Single changes to a minibinder against Flavobacterium peptidase M23

Target, peptidase M23 from Flavobacterium (possibly just one domain of it): MKLLLITIIALLSTLATNAQYSSAQRQMNAAVQMTRQQNLMYMQIQQQQLILQHNRNNTQTAEIKLSKEQRKTKKLEQKIIQLTEEKANLEITKNNLKTSDDNKLAKNITKTEEKITKAKTKLETSETKIKTYEAEIEKLRVDREALTKKQEEEKELKKEEKELKIKQKEAKKESKKN

Starting binder, 75 residues: SRKIIREFIKLAEKAGGSDLLNAKVIRLRRLLRDGGDDGDEISDTMIEVIESVKDPDVAQELRKLAQEFLREADD

Predicted starting complex, target first:
């Protein structure tokens, strides 16, 4: 009889102590969860800023690449014009000599034609690169706008939440007056 | 233009870092030393160095130097 009663009292005391620890543990768990949510929010903000910084750096680098290719196409176009005029002058000179045996002049015409073909191929490659860089810059712009819109929406939601909390506090204060 | 390239190399070497970055800087030094008229390869190598640099402030200064080099190449 006494041993059973002592055991029941010990079990009840243990249950009561566990209930107190369980309440303190729930309050601690709520505080830890709130801190964890704040830390996750700070990490998200930091990640967004790093993405925007990386986006800015990539955009500026792509703009340098685009500017370089645009200058290259301009120089190639000028070179093609110059070489085409050079070839035309060589053909005129060949026709005026009235000889079929000037192998040096014919060889120079062939070399000039080869230079024109090479320059045109380089121009096509450079124009393809320009399109690639323009597409990359546009994609970076769209990504930057999407992230900025997301940040503005988050800021507006926080403003609305803050205003709601103020209204709730004022309503509670007003009800206590009455 | 050689002055701009030397300043670019100096800043890139000061940033330091990876073996890949150092290899690209060494290539740029060889282009400068050989004295070739290959501004296209020089500017390509400058862009590769900029892409390899981790410090965003150093990368920005290197971009300014690369833009200045390209502007002088047009003149």
């Amino acid at each position: 009889m006494k041993l059973l009663l002592i055991t029941i009292i010990a079990l009840l005391s243990t249950l009561a102590t566990n209930a107190q620890y369980s309440s303190a543990q729930r309050q601690m768990n709520a505080a830890v969860q709130m801190t964890r949510q704040q830390n996750l929010m700070y990490m998200q903000i930091q990640q967004q800023q790093l993405i925007l910084q990386h986006n800015r750096n990539n955009t500026q680098t792509a703009e340098i690449k685009l500017s370089k290719e645009q200058r290259k196409t301009k120089k190639l176009e000028q070179k093609i014009i110059q070489l085409t005029e050079e070839k035309a002058n060589l053909e005129i000179t060949k026709n005026n000599l009235k000889t079929s045996d000037d192998n040096k002049l014919a060889k120079n015409i062939t070399k000039t034609e080869e230079k024109i073909t090479k320059a045109k191929t380089k121009l096509e490659t450079s124009e393809t690169k320009i399109k690639t860089y323009e597409a990359e810059i546009e994609k970076l712009r769209v990504d930057r706008e999407a992230l900025t819109k997301k940040q503005e929406e988050e800021k507006e939601l926080k403003k609305e939440e803050k205003e709601l909390k103020i209204k709730q506090k004022e309503a509670k204060k007003e009800s206590k007056k009455n | 233009s050689r002055k701009i390239i030397r300043e670019f190399i100096k800043l890139a070497e000061k940033a330091g870092g990876s073996d890949l970055l150092n290899a690209k800087v060494i290539r740029l030094r060889r282009l400068l030393r050989d004295g070739g008229d290959d501004g296209d390869e020089i500017s390509d190598t400058m862009i590769e160095v900029i892409e390899s640099v981790k410090d965003p402030d150093v990368a920005q200064e290197l971009r300014k130097l690369a833009q200045e080099f390209l502007r002088e190449a047009d003149d």

The site was a helical stretch of the target, with polar Q53, N57, Q60 and T61 at one end, hydrophobic I64 in the middle, and positively charged K65, K68 and R71 at the other end. The starting binder met it with helices 3 and 4. On helix 3, S43 and D44 faced the target's K68, I47 lay against I64 and K65, and E51 reached T61 and K65. On helix 4, P56 touched the target's Q53, R63 hydrogen-bonded to N57 and Q60, Q67 rested on I64, L70 met K68 and R71, and D74 paired with R71.

All structures and binding effects here were computed, and would take experiments to confirm. Each mutant carried one change to the binder and was compared with the reference, meaning the best design up to that point.

1. D44N was predicted to weaken binding. On helix 3, D44 had formed a salt bridge with the target's K68, and the mutant could not be placed on the target with confidence. Asparagine is nearly the same size as aspartate but neutral, so the missing negative charge was the likely cause. The starting design remained the reference.

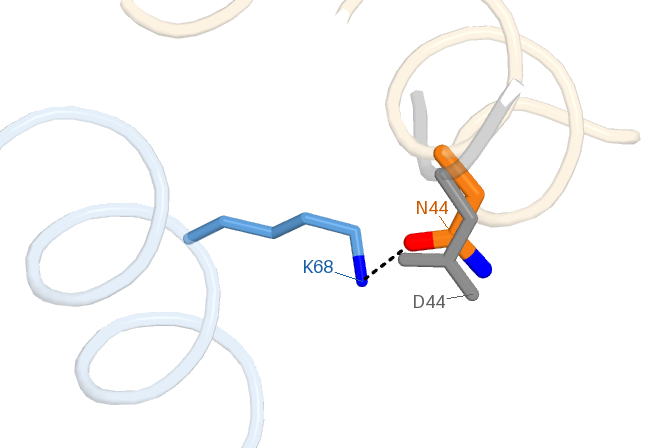
D44N beside the target's K68, with the old side chain in gray, the new one in orange and the target in blue. Only one of the repeated predictions is pictured each time, with dashes for its possible hydrogen bonds; only those that persist from model to model count as bonds in the text.

2. With Q67E, predicted affinity was higher. This helix 4 residue rested against the target's I64 both as glutamine and as glutamate, so the contacts did not explain the gain. One possibility was that an extra negative charge suited a target rich in lysine and arginine. Q67E became part of the reference.

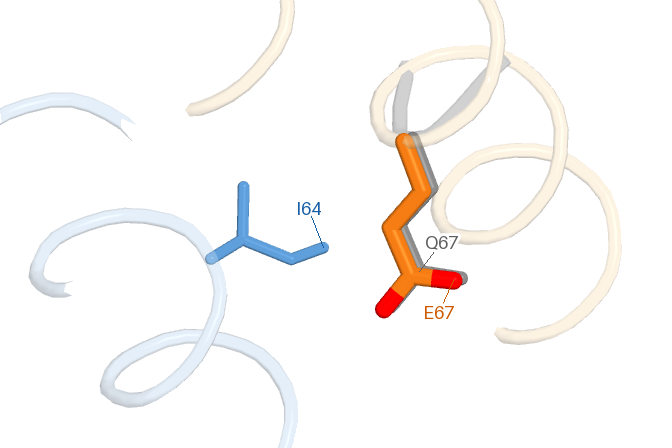
Q67E and the target's I64.

3. S43Q was predicted to bind much worse. The small serine on helix 3 had sat against the target's K68, whereas glutamine left the complex without a reliable model. The longer side chain may have crowded the lysine that the neighboring D44 paired with, although there was no trustworthy structure in which to check this.

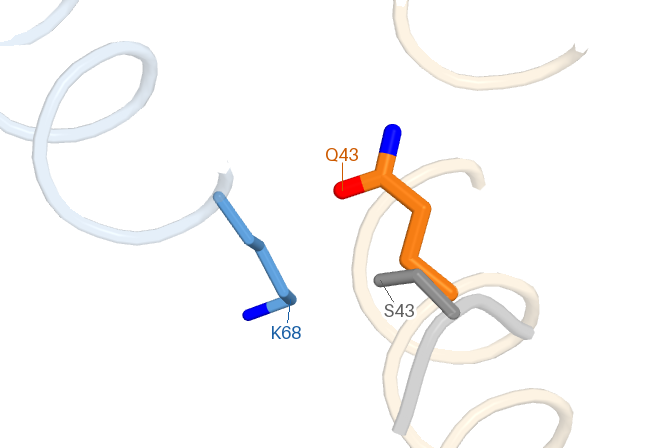
S43Q next to the target's K68.

4. S43A, at the same position, lowered predicted affinity. Alanine only grazed the target's K68, and the binder's D40 lost a backbone hydrogen bond to that lysine, while L70 picked up contact with the target's R71. Taken with the glutamine result, this suggested a snug spot where serine's size and hydroxyl fitted better than either a longer or a shorter side chain. S43 stayed.

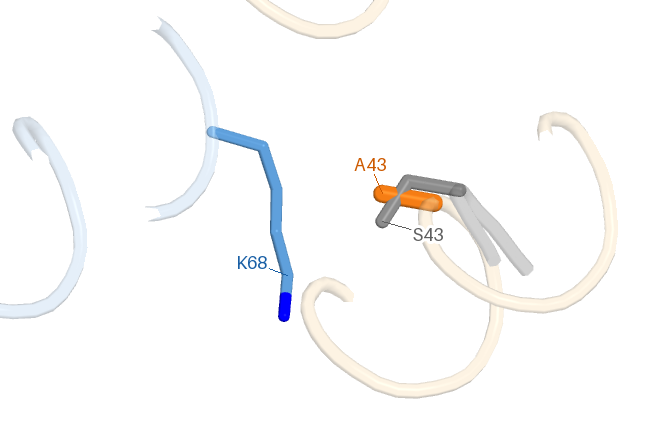
S43A with K68 of the target.

5. For P56S, the prediction was weaker binding. Proline, at the start of helix 4, had leaned on the target's Q53. Serine kept that contact and added a hydrogen bond to the same residue, so the contacts alone gave no reason for the drop. Proline's rigid, nonpolar ring may have been worth more than an exposed hydrogen bond, which has to compete with water.

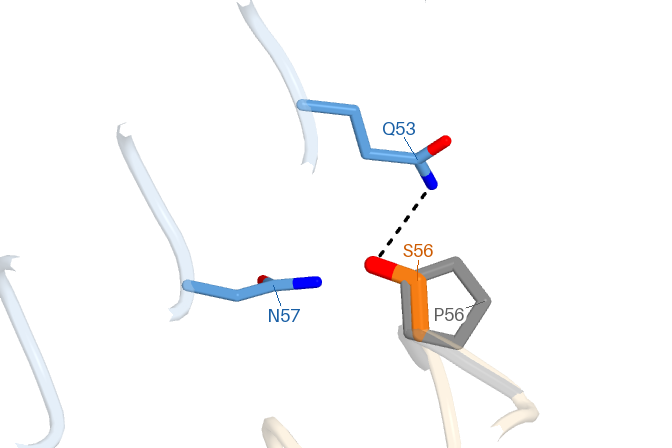
P56S near the target's Q53 and N57.

6. R63M was predicted to bind worse. Methionine still lay against the target's N57, Q60 and I64, but could not reproduce arginine's hydrogen bonds to N57 and Q60. Hydrogen bonds appeared elsewhere, from the binder's P56 backbone, D57 and Q60 to the target's N57, Q53 and Q60, respectively. At the other end, the binder's D40 lost its salt bridges to K68 and K72, and L70 came away from K68. Position 63 seemed to need polar bonding as well as packing.

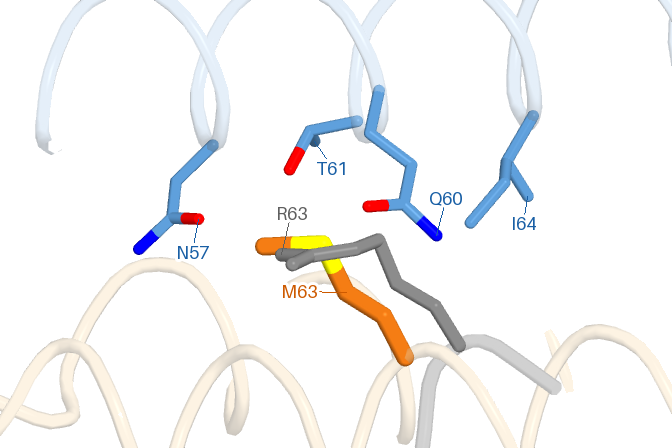
R63M among the target's N57, Q60, T61 and I64.

7. Predicted affinity was far lower with E51M. The helix 3 glutamate had made a salt bridge with the target's K65, and with methionine no dependable binding pose emerged. Methionine has a similar reach but nothing to offer a lysine's charged tip. As at position 44, removing an acid that faced a lysine appeared costly.

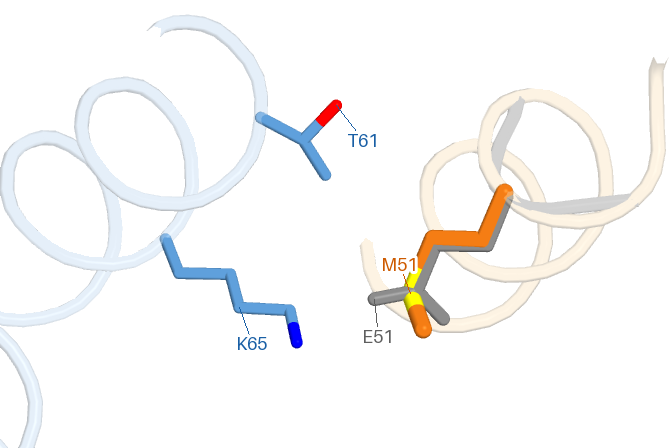
E51M laid onto the earlier design's pose, with the target's T61 and K65.

8. R63N was predicted to strengthen binding. Arginine's hydrogen bonds to the target's N57 and Q60 gave way to bonds from asparagine to the N57 backbone and to T61, while packing on Q60 and I64 persisted. The binder's P56 backbone also bonded to the target's N57, D57 to Q53, and E67 to Q60. Meanwhile, the binder's D40 lost its salt bridge to K72, L70 left K68, and D74 no longer packed against R71. The new P56 and D57 bonds had also appeared with methionine, so the compact amide's own hydrogen bonds were the more plausible advantage. R63N joined Q67E in the reference.

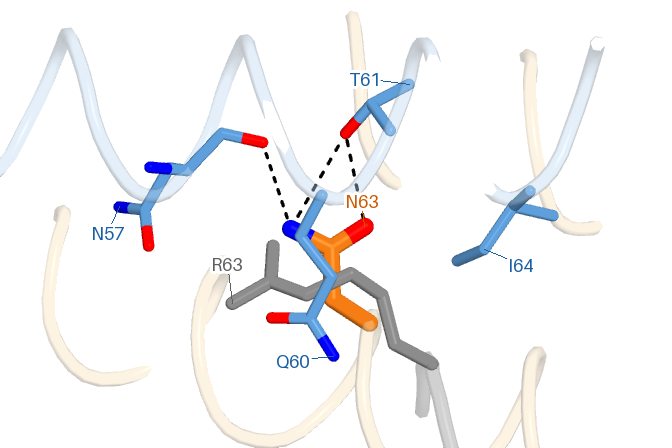
R63N surrounded by the target's N57, Q60, T61 and I64.

9. P56F made predicted binding much weaker. Phenylalanine kept proline's contact with the target's Q53 and the backbone hydrogen bond to N57, and extended to L50 and H54. The binder's D74 also regained packing on R71. However, the binder's D57 lost its bond to Q53, N63 its bond to the N57 backbone, and D40 its salt bridge to K68. The bulky ring probably shifted helix 4 enough to disturb the polar contacts nearby.

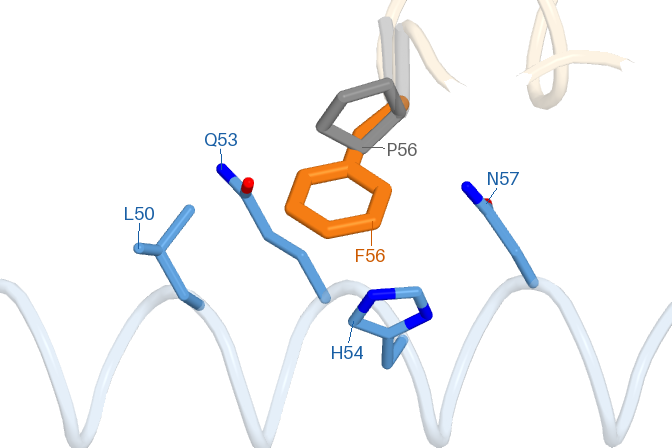
P56F with the target's L50, Q53, H54 and N57.

10. E51D was predicted to bind less well. Aspartate preserved the salt bridge to the target's K65, and the binder's P56 and N63 gained packing on H54 and T61, respectively, but D40 lost its salt bridge to K68. An acid shorter by one carbon may have reached K65 only by pulling helix 3 slightly out of position. Charge alone did not seem sufficient here, and E51 stayed.

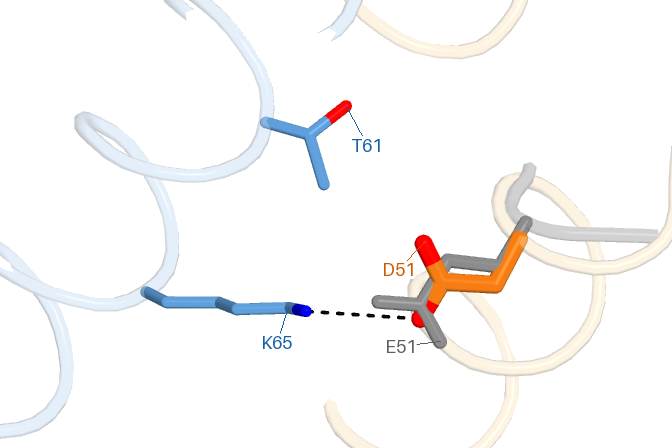
E51D opposite the target's T61 and K65.

11. With D40M, predicted affinity fell sharply. This helix 3 aspartate had been salt-bridged to the target's K68, whereas methionine simply lay against K68 and K72. The binder's S43 also lost contact with K68, while P56 gained contact with H54. A hydrophobic side chain was probably a poor match for this cluster of positive charges, and it may have unsettled the packing next door.

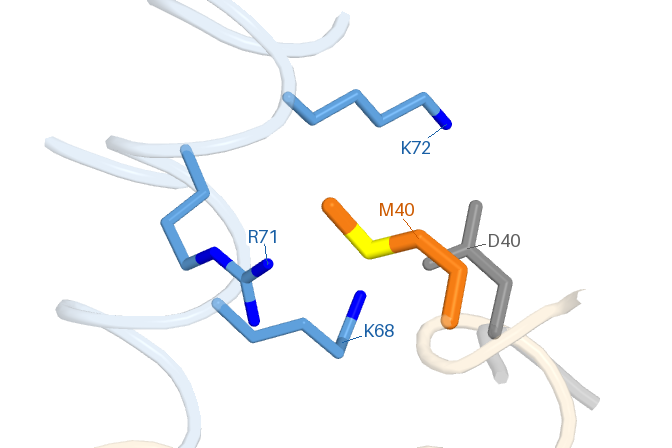
D40M alongside the target's K68, R71 and K72.

12. D74R left predicted affinity about the same. Near the end of helix 4, it replaced a salt bridge to the target's R71 with a positive charge close to that arginine, and the binder's D40 lost its salt bridge to K68 too. The contacts would have suggested a penalty and did not explain its absence. Perhaps side chains at this exposed edge could move apart easily. The reference kept D74.

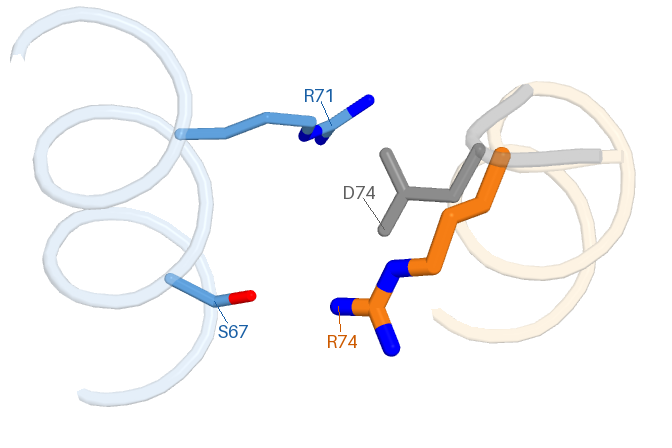
D74R near the target's S67 and R71.

13. N63S was predicted to weaken binding greatly. Serine touched only the target's Q60, giving up asparagine's hydrogen bonds to the N57 backbone and T61 and its packing on I64. The bonds from the binder's P56 to N57 and D57 to Q53 went too, as did the D40 salt bridge to K68, and the binder's E67 ended up near the like-charged E63 of the target. Added packing of the binder's E51 on T61 and D74 on R71 did not make up for this. Serine was polar, but apparently too short to reach asparagine's partners.

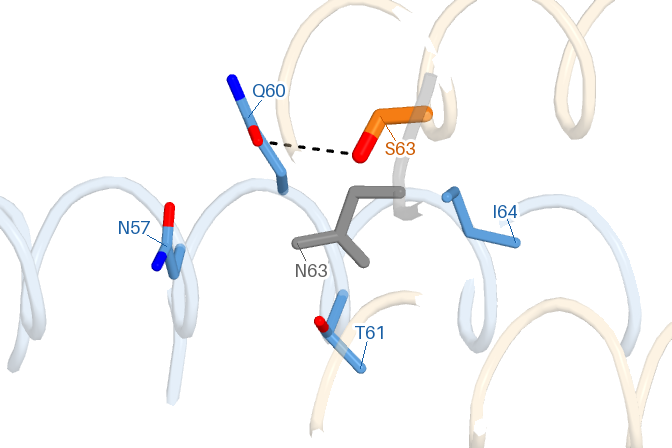
N63S facing the target's N57, Q60, T61 and I64.

14. A59H raised predicted affinity. Alanine on helix 4 had hardly reached the target's N57, whereas histidine packed against it and hydrogen-bonded to T61. The binder's I50 also came into contact with T61, and P56 with H54. The imidazole ring seemed to fill unused space while supplying a polar atom suited to the threonine hydroxyl. A59H was carried into the reference.

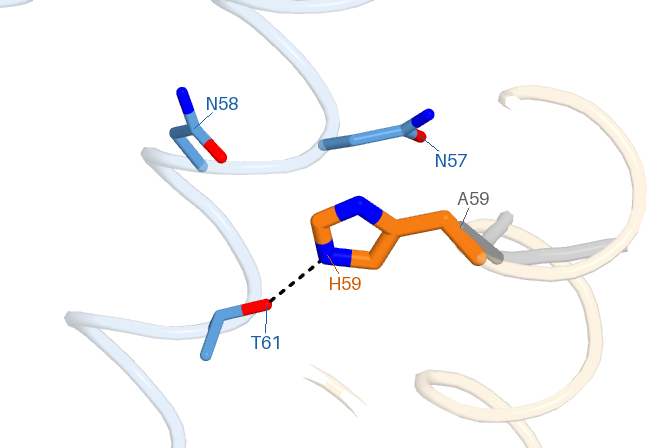
A59H with the target's N57, N58 and T61.

15. P56V made no appreciable difference to predicted binding. Valine retained proline's packing on the target's Q53 and H54 and the backbone bond to N57, and additionally touched L50. Phenylalanine had reached the same residues in an earlier reference, but valine did so without breaking contacts elsewhere. With the serine result, this suggested a preference for a compact, nonpolar residue. P56 was retained.

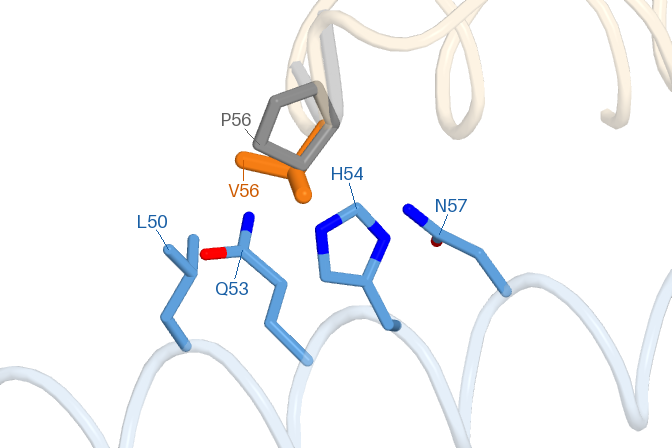
P56V against the target's L50, Q53, H54 and N57.

16. Q60P was predicted to bind far worse. The binder's Q60 had only brushed the target's Q53, N57 and Q60, yet the mutant gave no credible model of the complex. Proline lacks the backbone NH needed within a helix, so it probably distorted helix 4 between H59 and N63. The reference was unchanged.

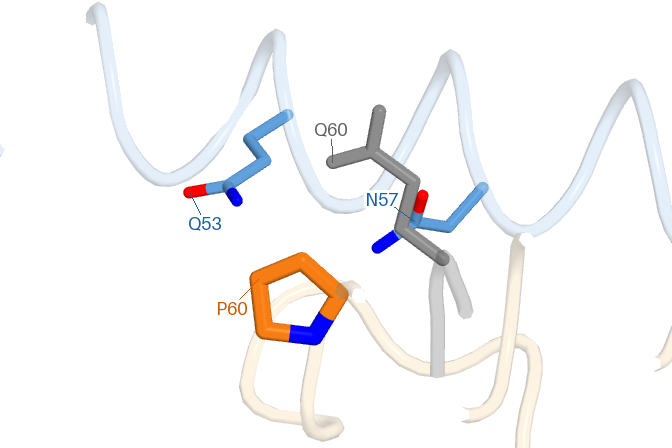
Q60P laid onto the earlier design's pose, with the target's Q53 and N57.

The best design overall combined Q67E, R63N and A59H. It was predicted to bind far better than the starting binder, and its interface was modelled with confidence.

Final binder: SRKIIREFIKLAEKAGGSDLLNAKVIRLRRLLRDGGDDGDEISDTMIEVIESVKDPDVHQELNKLAEEFLREADD

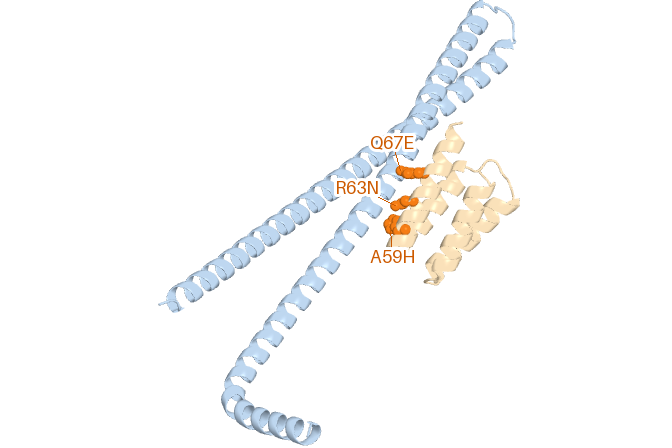
The whole final complex, with the target in pale blue, the binder in pale orange and the side chains that differ from the start as orange spheres.

At the target's charged end, the predictions favored acids on helix 3: D44 opposite K68, and the full length of E51 opposite K65. They also favored serine at 43, and aspartate over methionine at 40, although the D40 salt bridge came and went and was absent from the final model. The binder's I47 and I50 packed on the middle of the site but were never varied.

At the polar end, the predictions favored side chains on helix 4 that both packed and hydrogen-bonded, namely H59 and N63 around the target's N57 and T61. Glutamate was preferred to glutamine at 67, beside the target's Q60 and I64. Position 56 suited compact, nonpolar proline or valine, while 74 tolerated either charge. The changes to avoid, by these predictions, were neutralizing the helix 3 acids, adding bulk at 43 or an aromatic ring at 56, putting a hydrophobic or very short side chain at 63, and placing proline inside helix 4.